# Fitting a nanobody to a cyanobacterial regulator

A loop proline, surrounded by framework side chains of the starting nanobody, marks the binding site on a putative transcriptional regulator from Cyanophyceae. All structures and binding outcomes here are computed predictions, not laboratory measurements.

Target sequence: MKKMYCRLAVLMAEKDPQLSQRQLAEDTKLGVTTINRLFRNDFSRVDTHTIETLCLYFRCEIGDLFVLRKVE

Starting nanobody: QVQLVESGGGLVQPGGSLRLSCAASGFTLDDYYVNWYRQVPGQGLEWVTSINSYGDTFYADSVKGRFTVSRDNPKSTVSLQMNSLKPEDTGVYYCMAVNEYDDDDRHWGQGTQVTVSS

Here is the predicted structure of the unmutated complex.
Amino acid sequence: MKKMYCRLAVLMAEKDPQLSQRQLAEDTKLGVTTINRLFRNDFSRVDTHTIETLCLYFRCEIGDLFVLRKVE
Amino acid sequence: QVQLVESGGGLVQPGGSLRLSCAASGFTLDDYYVNWYRQVPGQGLEWVTSINSYGDTFYADSVKGRFTVSRDNPKSTVSLQMNSLKPEDTGVYYCMAVNEYDDDDRHWGQGTQVTVSS
Repeated sequence: MKKMYCRLAVLMAEKDPQLSQRQLAEDTKLGVTTINRLFRNDFSRVDTHTIETLCLYFRCEIGDLFVLRKVE
Repeated sequence: QVQLVESGGGLVQPGGSLRLSCAASGFTLDDYYVNWYRQVPGQGLEWVTSINSYGDTFYADSVKGRFTVSRDNPKSTVSLQMNSLKPEDTGVYYCMAVNEYDDDDRHWGQGTQVTVSS
């Protein structure tokens, strides 16, 4: 079975070892809770604004941020 | 005392293997996202691999198929198996653990040297 997986944690680690969720929230004006849920893959909905903002911040495409992964 | 300690580095010939270990003491890794970085001479830190609290693994393109990261939560360790080593893998390898629920709860190791040279 494949489920949506958010690669936010990987993008943060790759971009800047010092980048925290709190700093990301500050930089993007997104809520810390929203970022934490994406980081932990504990979400069922994502606003288009959130997706666009994160993709612009990391200079990536939507498919770099969200993928389908096999879960067993 | 809370600390994160890398071990297992050394000198190896091209094509060789090393297994690095990252051990937590004074805390457990159960809720931690663990990253490996390396400092390549003349460059900043480069992300190598990550393993999340569920055991999902992620790799930089430069190490895919050669490196395998794993975790052993009962032993509070993360291991990095490095196979088919190349001279460009030379560097200081650091592990970093961040609590997935508490961004201020993060720890860096002091690094272990990996040298790939004939």

Each chain is numbered sequentially, without an antibody numbering scheme. Every mutation is in the binder, made on and compared with the running best.

## Trial 1

Problem: What does Y101F do in CDR3?

Solution: It is predicted to be harmless. Either ring rests against target Arg40, suggesting that the hydroxyl adds little. The starting design remains the running best.

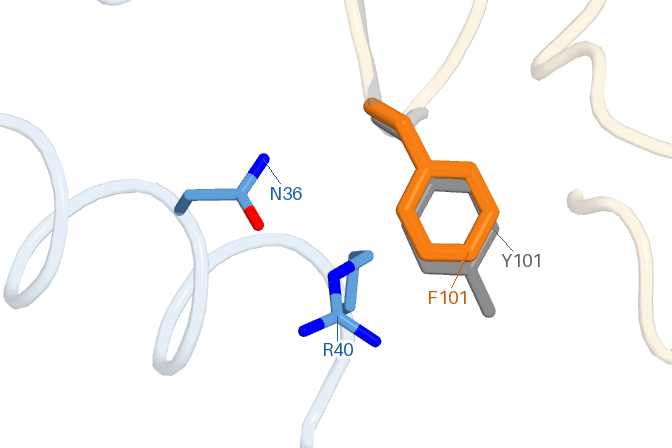
Y101F, with the old side chain gray, the new one orange, and target Asn36 and Arg40 blue. The close-ups each come from a single predicted structure, whose polar contacts are dashed; the text follows the consensus of the predictions, so the two can differ.

## Trial 2

Problem: How does Y33E fare in CDR1?

Solution: It brings a large predicted loss and is dropped. Tyrosine lies against target Ala9 and Phe39, whereas the glutamate variant cannot be placed reliably. A charge probably sheds water at too high a cost on this nonpolar patch.

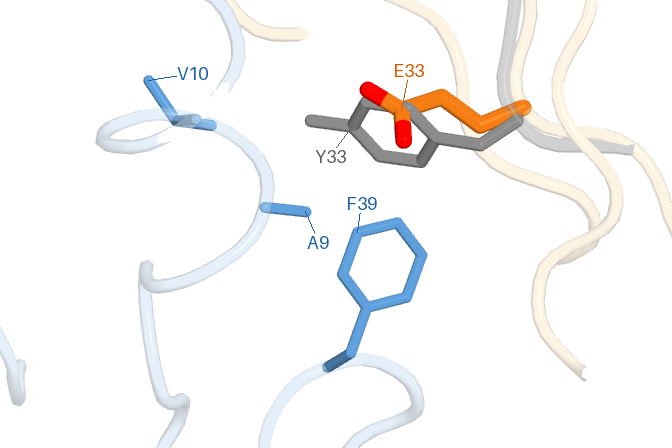
Y33E, overlaid on the earlier pose, with target Ala9, Val10 and Phe39.

## Trial 3

Problem: What about a positive charge there, Y33R?

Solution: This is predicted to be very harmful too. The ring's contacts with target Ala9 and Phe39 give way to an uncertain binding mode, so the patch seems to resist either charge. Binder Tyr33 stays.

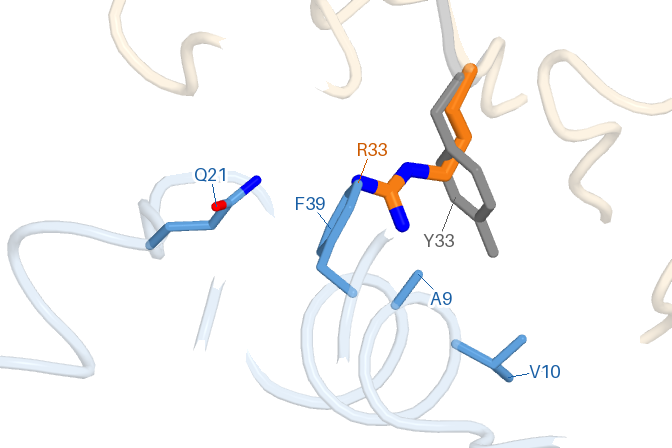
Y33R, overlaid on the earlier pose, with target Ala9, Val10, Gln21 and Phe39.

## Trial 4

Problem: What follows from Y33S with Y101I?

Solution: Predicted binding is about unchanged, and neither is kept. Serine gives up the contacts with target Ala9 and Phe39, while isoleucine still meets target Arg40. A new salt bridge from binder Asp56 to target Arg69 may compensate.

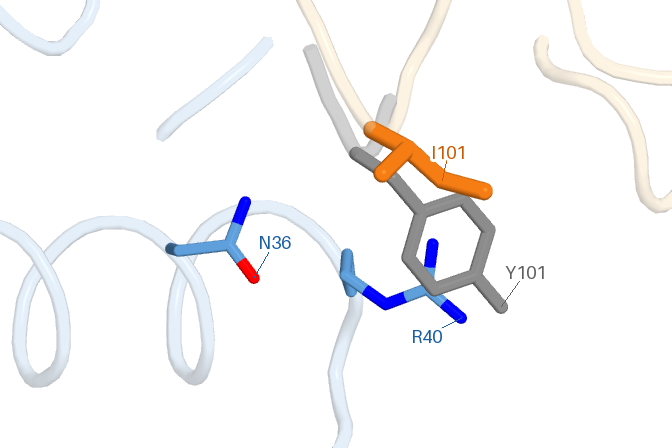
Y101I beside target Asn36 and Arg40.

## Trial 5

Problem: What happens when D104E lengthens an acid in CDR3?

Solution: It is predicted to be harmless, but is not adopted. Both acids form a salt bridge with target Arg22, which apparently accepts either length. Binder Phe58 loses touch with target Arg69 at no evident cost.

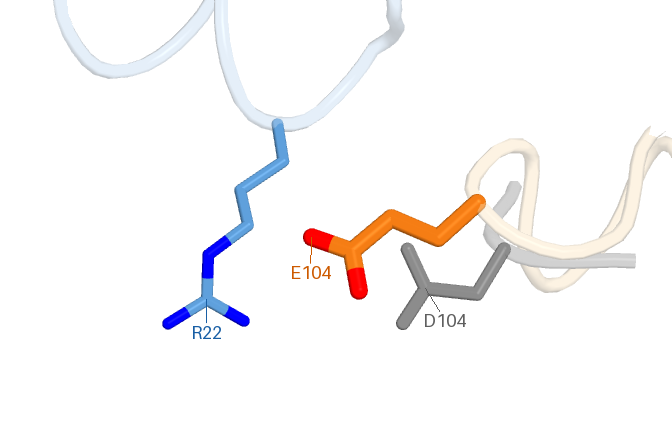
D104E beside target Arg22.

## Trial 6

Problem: How does F58I fare in CDR2?

Solution: The variant is expected to be a weaker binder and is set aside. Phenylalanine spans target Tyr5, Val10 and Arg69, but isoleucine reaches only Val10. A broad ring probably bridges the target's helix and strands better.

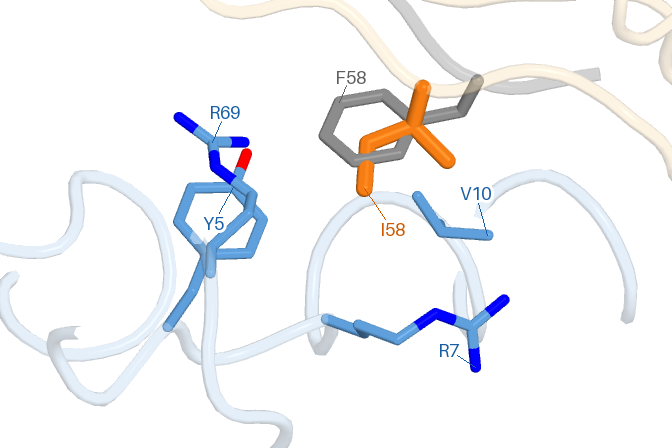
F58I among target Tyr5, Arg7, Val10 and Arg69.

## Trial 7

Problem: What does R106Q do in CDR3?

Solution: The predicted loss is large, so arginine stays. It only grazes the target loop from Pro17 to Ser20, yet the glutamine variant finds no dependable placement. Such faint contacts do not explain the result.

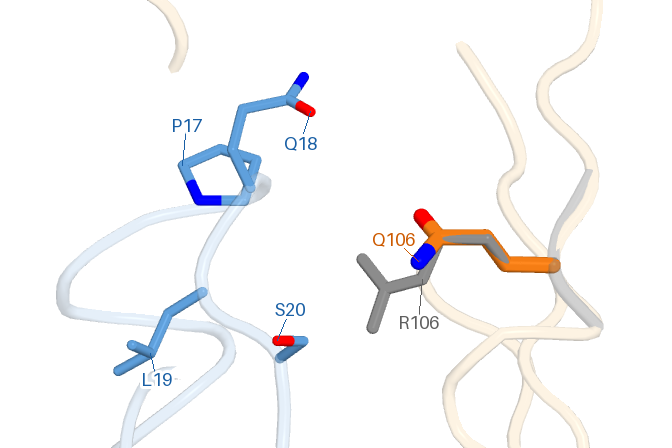
R106Q, overlaid on the earlier pose, along target Pro17 to Ser20.

## Trial 8

Problem: What is the effect of F58R in CDR2?

Solution: It is predicted to be harmful and is discarded. Arginine retains contact with target Val10 but trades Tyr5 and Arg69 for target Arg7, whose like charge probably repels it. Binder Leu45 also leaves target Pro17.

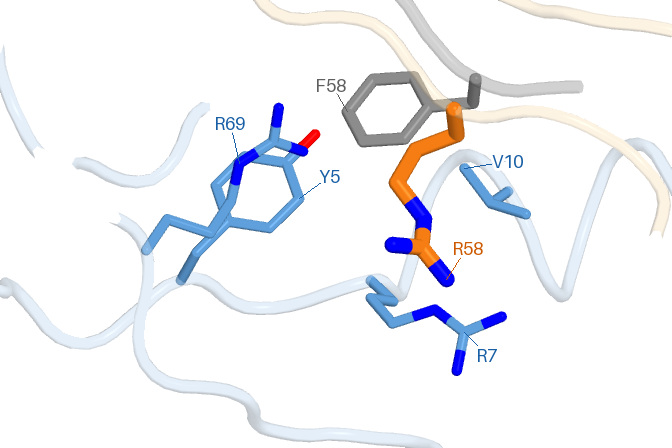
F58R among target Tyr5, Arg7, Val10 and Arg69.

## Trial 9

Problem: What comes of D56I in CDR2?

Solution: A predicted gain makes this the running best. Aspartate hardly reaches target Tyr5 and Arg69, while isoleucine settles against Tyr5, plausibly burying nonpolar surface on its ring. The backbone of binder Thr57 gains a hydrogen bond to target Arg69, and binder Phe58 meets target Arg7.

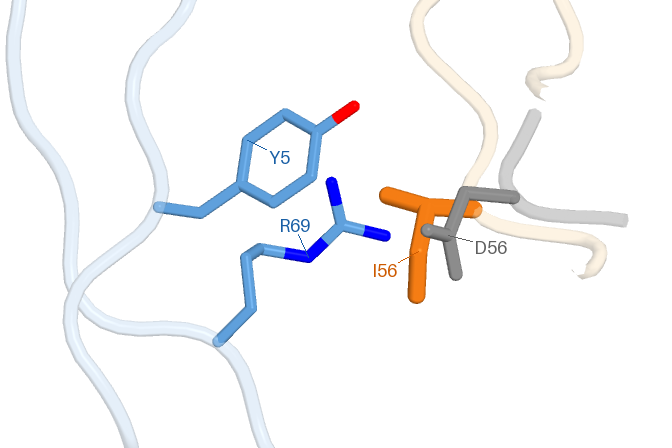
D56I beside target Tyr5 and Arg69.

## Trial 10

Problem: How does D103T fare in CDR3?

Solution: It is predicted to be helpful and is carried forward. Threonine preserves the packing against target Ser20 and Gln21 and the hydrogen bond to the Gln21 backbone. It also reaches target Phe39, which may suit its methyl group better than a charge. Elsewhere, the backbone of binder Glu100 hydrogen-bonds to target Gln21, and binder Arg106 lies against target Gln18 and bonds to its backbone.

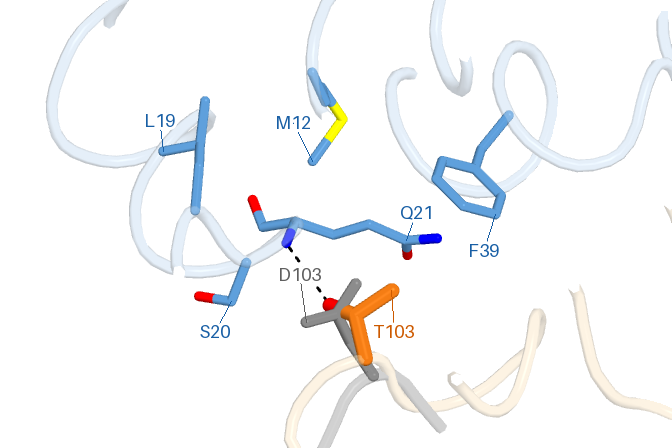
D103T near target Ser20, Gln21 and Phe39.

## Trial 11

Problem: What do N52T in CDR2 and E100L in CDR3 do together?

Solution: The pair is predicted to be very harmful and is dropped. Threonine touches target Tyr5 without asparagine's hydrogen bond. Leucine only skims the target, losing glutamate's packing against Phe39 and Arg40 and the hydrogen bonds from its backbone to Gln21 and Asn36. CDR3 may shift, though either mutation could be responsible.

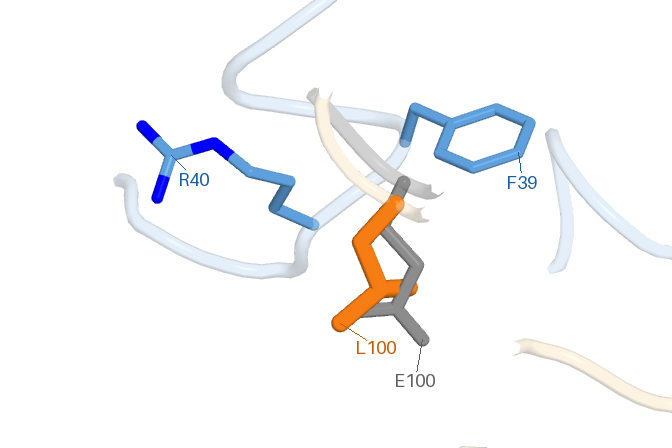
E100L beside target Phe39 and Arg40.

## Trial 12

Problem: What does T103Q do in CDR3?

Solution: The variant is expected to be a much weaker binder, so threonine remains. Glutamine still touches target Gln21 but loses the bond to its backbone, along with contact with target Ser20 and Phe39. The space probably prefers a compact side chain.

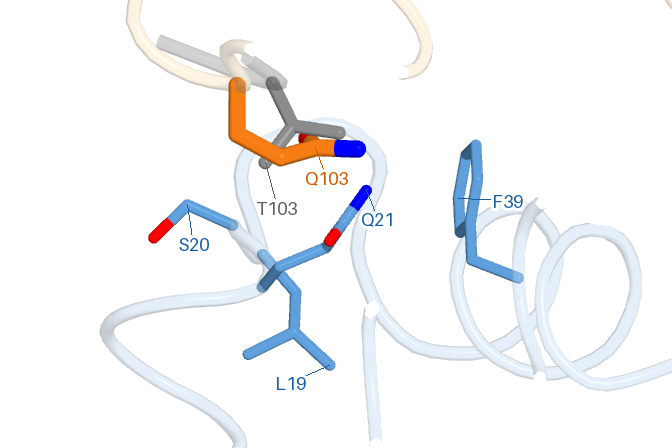
T103Q near target Leu19, Ser20, Gln21 and Phe39.

## Trial 13

Problem: How do Y101D and R106N combine in CDR3?

Solution: Together they are predicted to be harmless, leaving the running best unchanged. Aspartate replaces packing against target Arg40 with a salt bridge, while asparagine forfeits arginine's hydrogen bonds to the backbone of target Pro17 and Gln18. The effects may cancel, or both may be small.

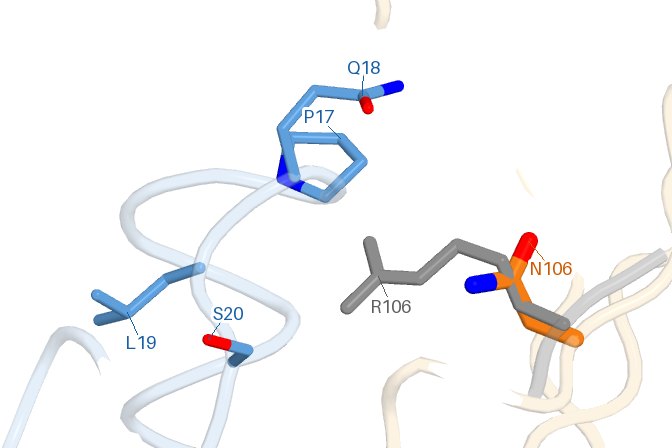
R106N along target Pro17 to Ser20.

## Trial 14

Problem: What happens when R106D reverses a CDR3 charge?

Solution: A large predicted loss rules it out. Arginine bonds to the backbone of target Pro17 and Gln18, whereas aspartate leaves the complex without a reliable arrangement. An acid may sit poorly near the loop's carbonyl oxygens, although that cannot account for glutamine's result.

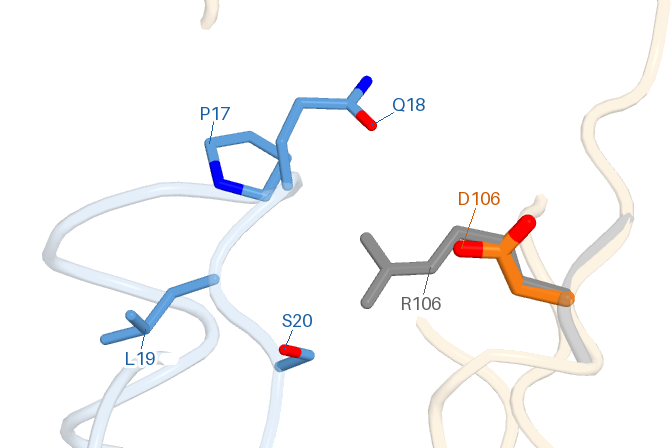
R106D, overlaid on the earlier pose, along target Pro17 to Ser20.

## Trial 15

Problem: What is the effect of Y101Q in CDR3?

Solution: It is predicted to be harmful, and tyrosine stays. Both side chains lie against target Arg40, so the contacts leave the difference unexplained.

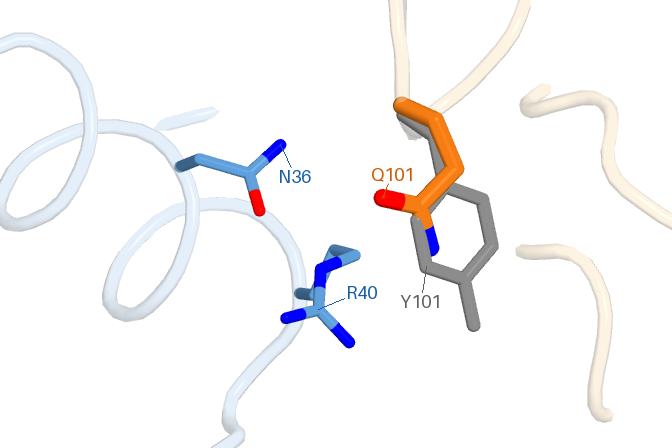
Y101Q beside target Asn36 and Arg40.

## Trial 16

Problem: How does Y33F fare in CDR1?

Solution: The variant is expected to be a stronger binder and becomes the running best. Tyrosine by now touches only target Ala9, while phenylalanine covers Ala9, Val10 and Phe39. Removing the hydroxyl probably lets the ring nestle into this nonpolar patch, even as binder Phe58 loses target Arg7 and Arg69.

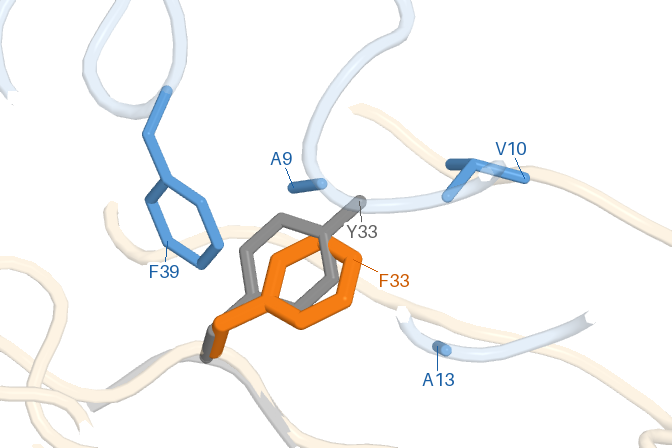
Y33F among target Ala9, Val10, Ala13 and Phe39.

## Trial 17

Problem: What follows from Y54D in CDR2 with T103V in CDR3?

Solution: The pair gives a predicted gain, and both are kept. Binder Tyr54 only brushes target Arg40, and aspartate makes no lasting contact. Valine still touches target Gln21 but gives up the bond to its backbone, and exchanges target Ser20 and Phe39 for Arg22 and Val32.

Binder Leu45 gains packing against target Pro17, as does binder Asp104 against target Arg22. The backbones of binder Thr57 and Glu100 lose their bonds to target Arg69 and Gln21, respectively. Nonpolar packing may outweigh the lost bonds, but neither mutation can be credited alone.

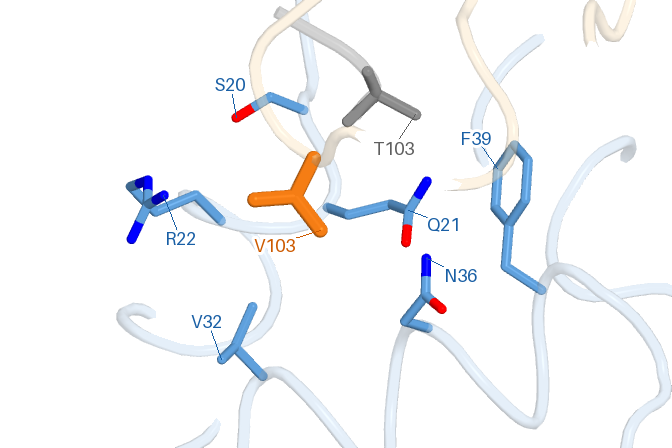
T103V near target Gln21, Arg22, Val32 and Phe39.

## Trial 18

Problem: What do F33Y in CDR1 and D104S in CDR3 do together?

Solution: They cause a large predicted loss and are discarded. Tyrosine keeps target Ala9 and Phe39 but swaps packing against Val10 for a hydrogen bond to its backbone. Serine offers target Arg22 a hydrogen bond in place of aspartate's salt bridge and packing. Trial 16 suggests that the hydroxyl costs something, and the missing charge may add to it.

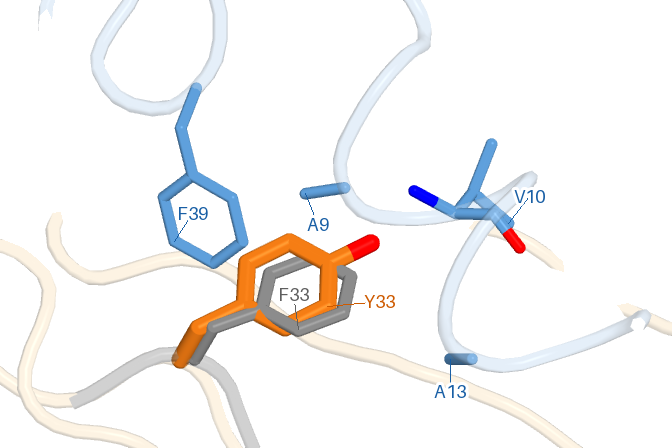
F33Y among target Ala9, Val10, Ala13 and Phe39.

## Trial 19

Problem: What does R106Y do in CDR3?

Solution: It is predicted to be harmless, and the running best stands. Arginine rests on target Gln18 and bonds to the backbone of Pro17 and Leu19, while tyrosine holds no stable contact. Those interactions therefore appear dispensable in this design.

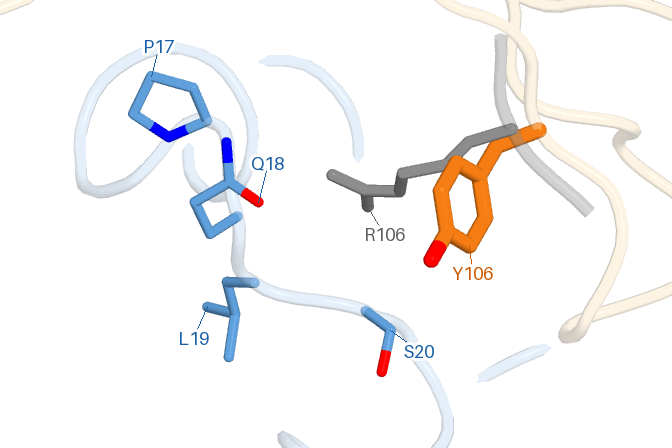
R106Y along target Pro17 to Ser20.

## What the target wants

The overall best design comes from trial 17 and is expected to be a much stronger binder than the start. It carries Y33F, Y54D, D56I and D103V, and its interface is modelled with confidence.

Final sequence: QVQLVESGGGLVQPGGSLRLSCAASGFTLDDYFVNWYRQVPGQGLEWVTSINSDGITFYADSVKGRFTVSRDNPKSTVSLQMNSLKPEDTGVYYCMAVNEYDVDDRHWGQGTQVTVSS

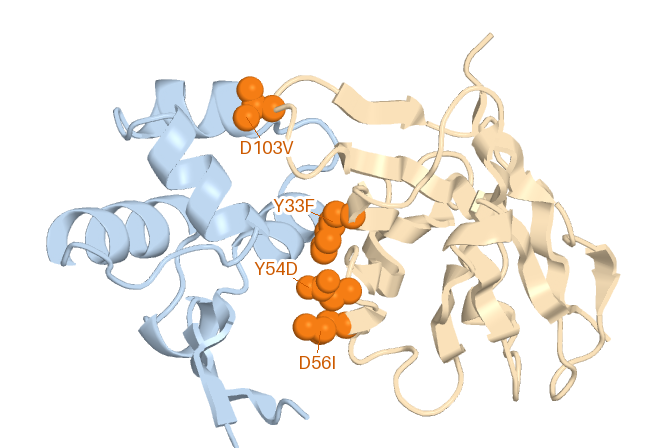
The final complex, with the target pale blue, the binder pale orange, and side chains that differ from the start as orange spheres.

The predictions favor nonpolar side chains over the target's first helix and neighboring strands: binder Phe33 on target Ala9, Val10 and Phe39, with binder Ile56 and aromatic Phe58 around target Tyr5. The binder's framework residues Tyr37, Leu45, Trp47 and Trp108, never varied here, together cover target Val10, Ala13, Glu14 and Pro17.

In CDR3, they favor compact, uncharged threonine or valine at 103, an acid at 104 facing target Arg22, and a ring over glutamine at 101 beside target Arg40. They also favor retaining binder Asn52 and Glu100, tested only as a pair, with their hydrogen bonds to target Tyr5 and Asn36. Arginine at 106 engages the target's loop, though tyrosine does about as well.

The binder choices to avoid, by these predictions, are a charge at 33, isoleucine or arginine at 58, glutamine at 101, 103 or 106, aspartate at 106, and serine at 104 combined with tyrosine at 33.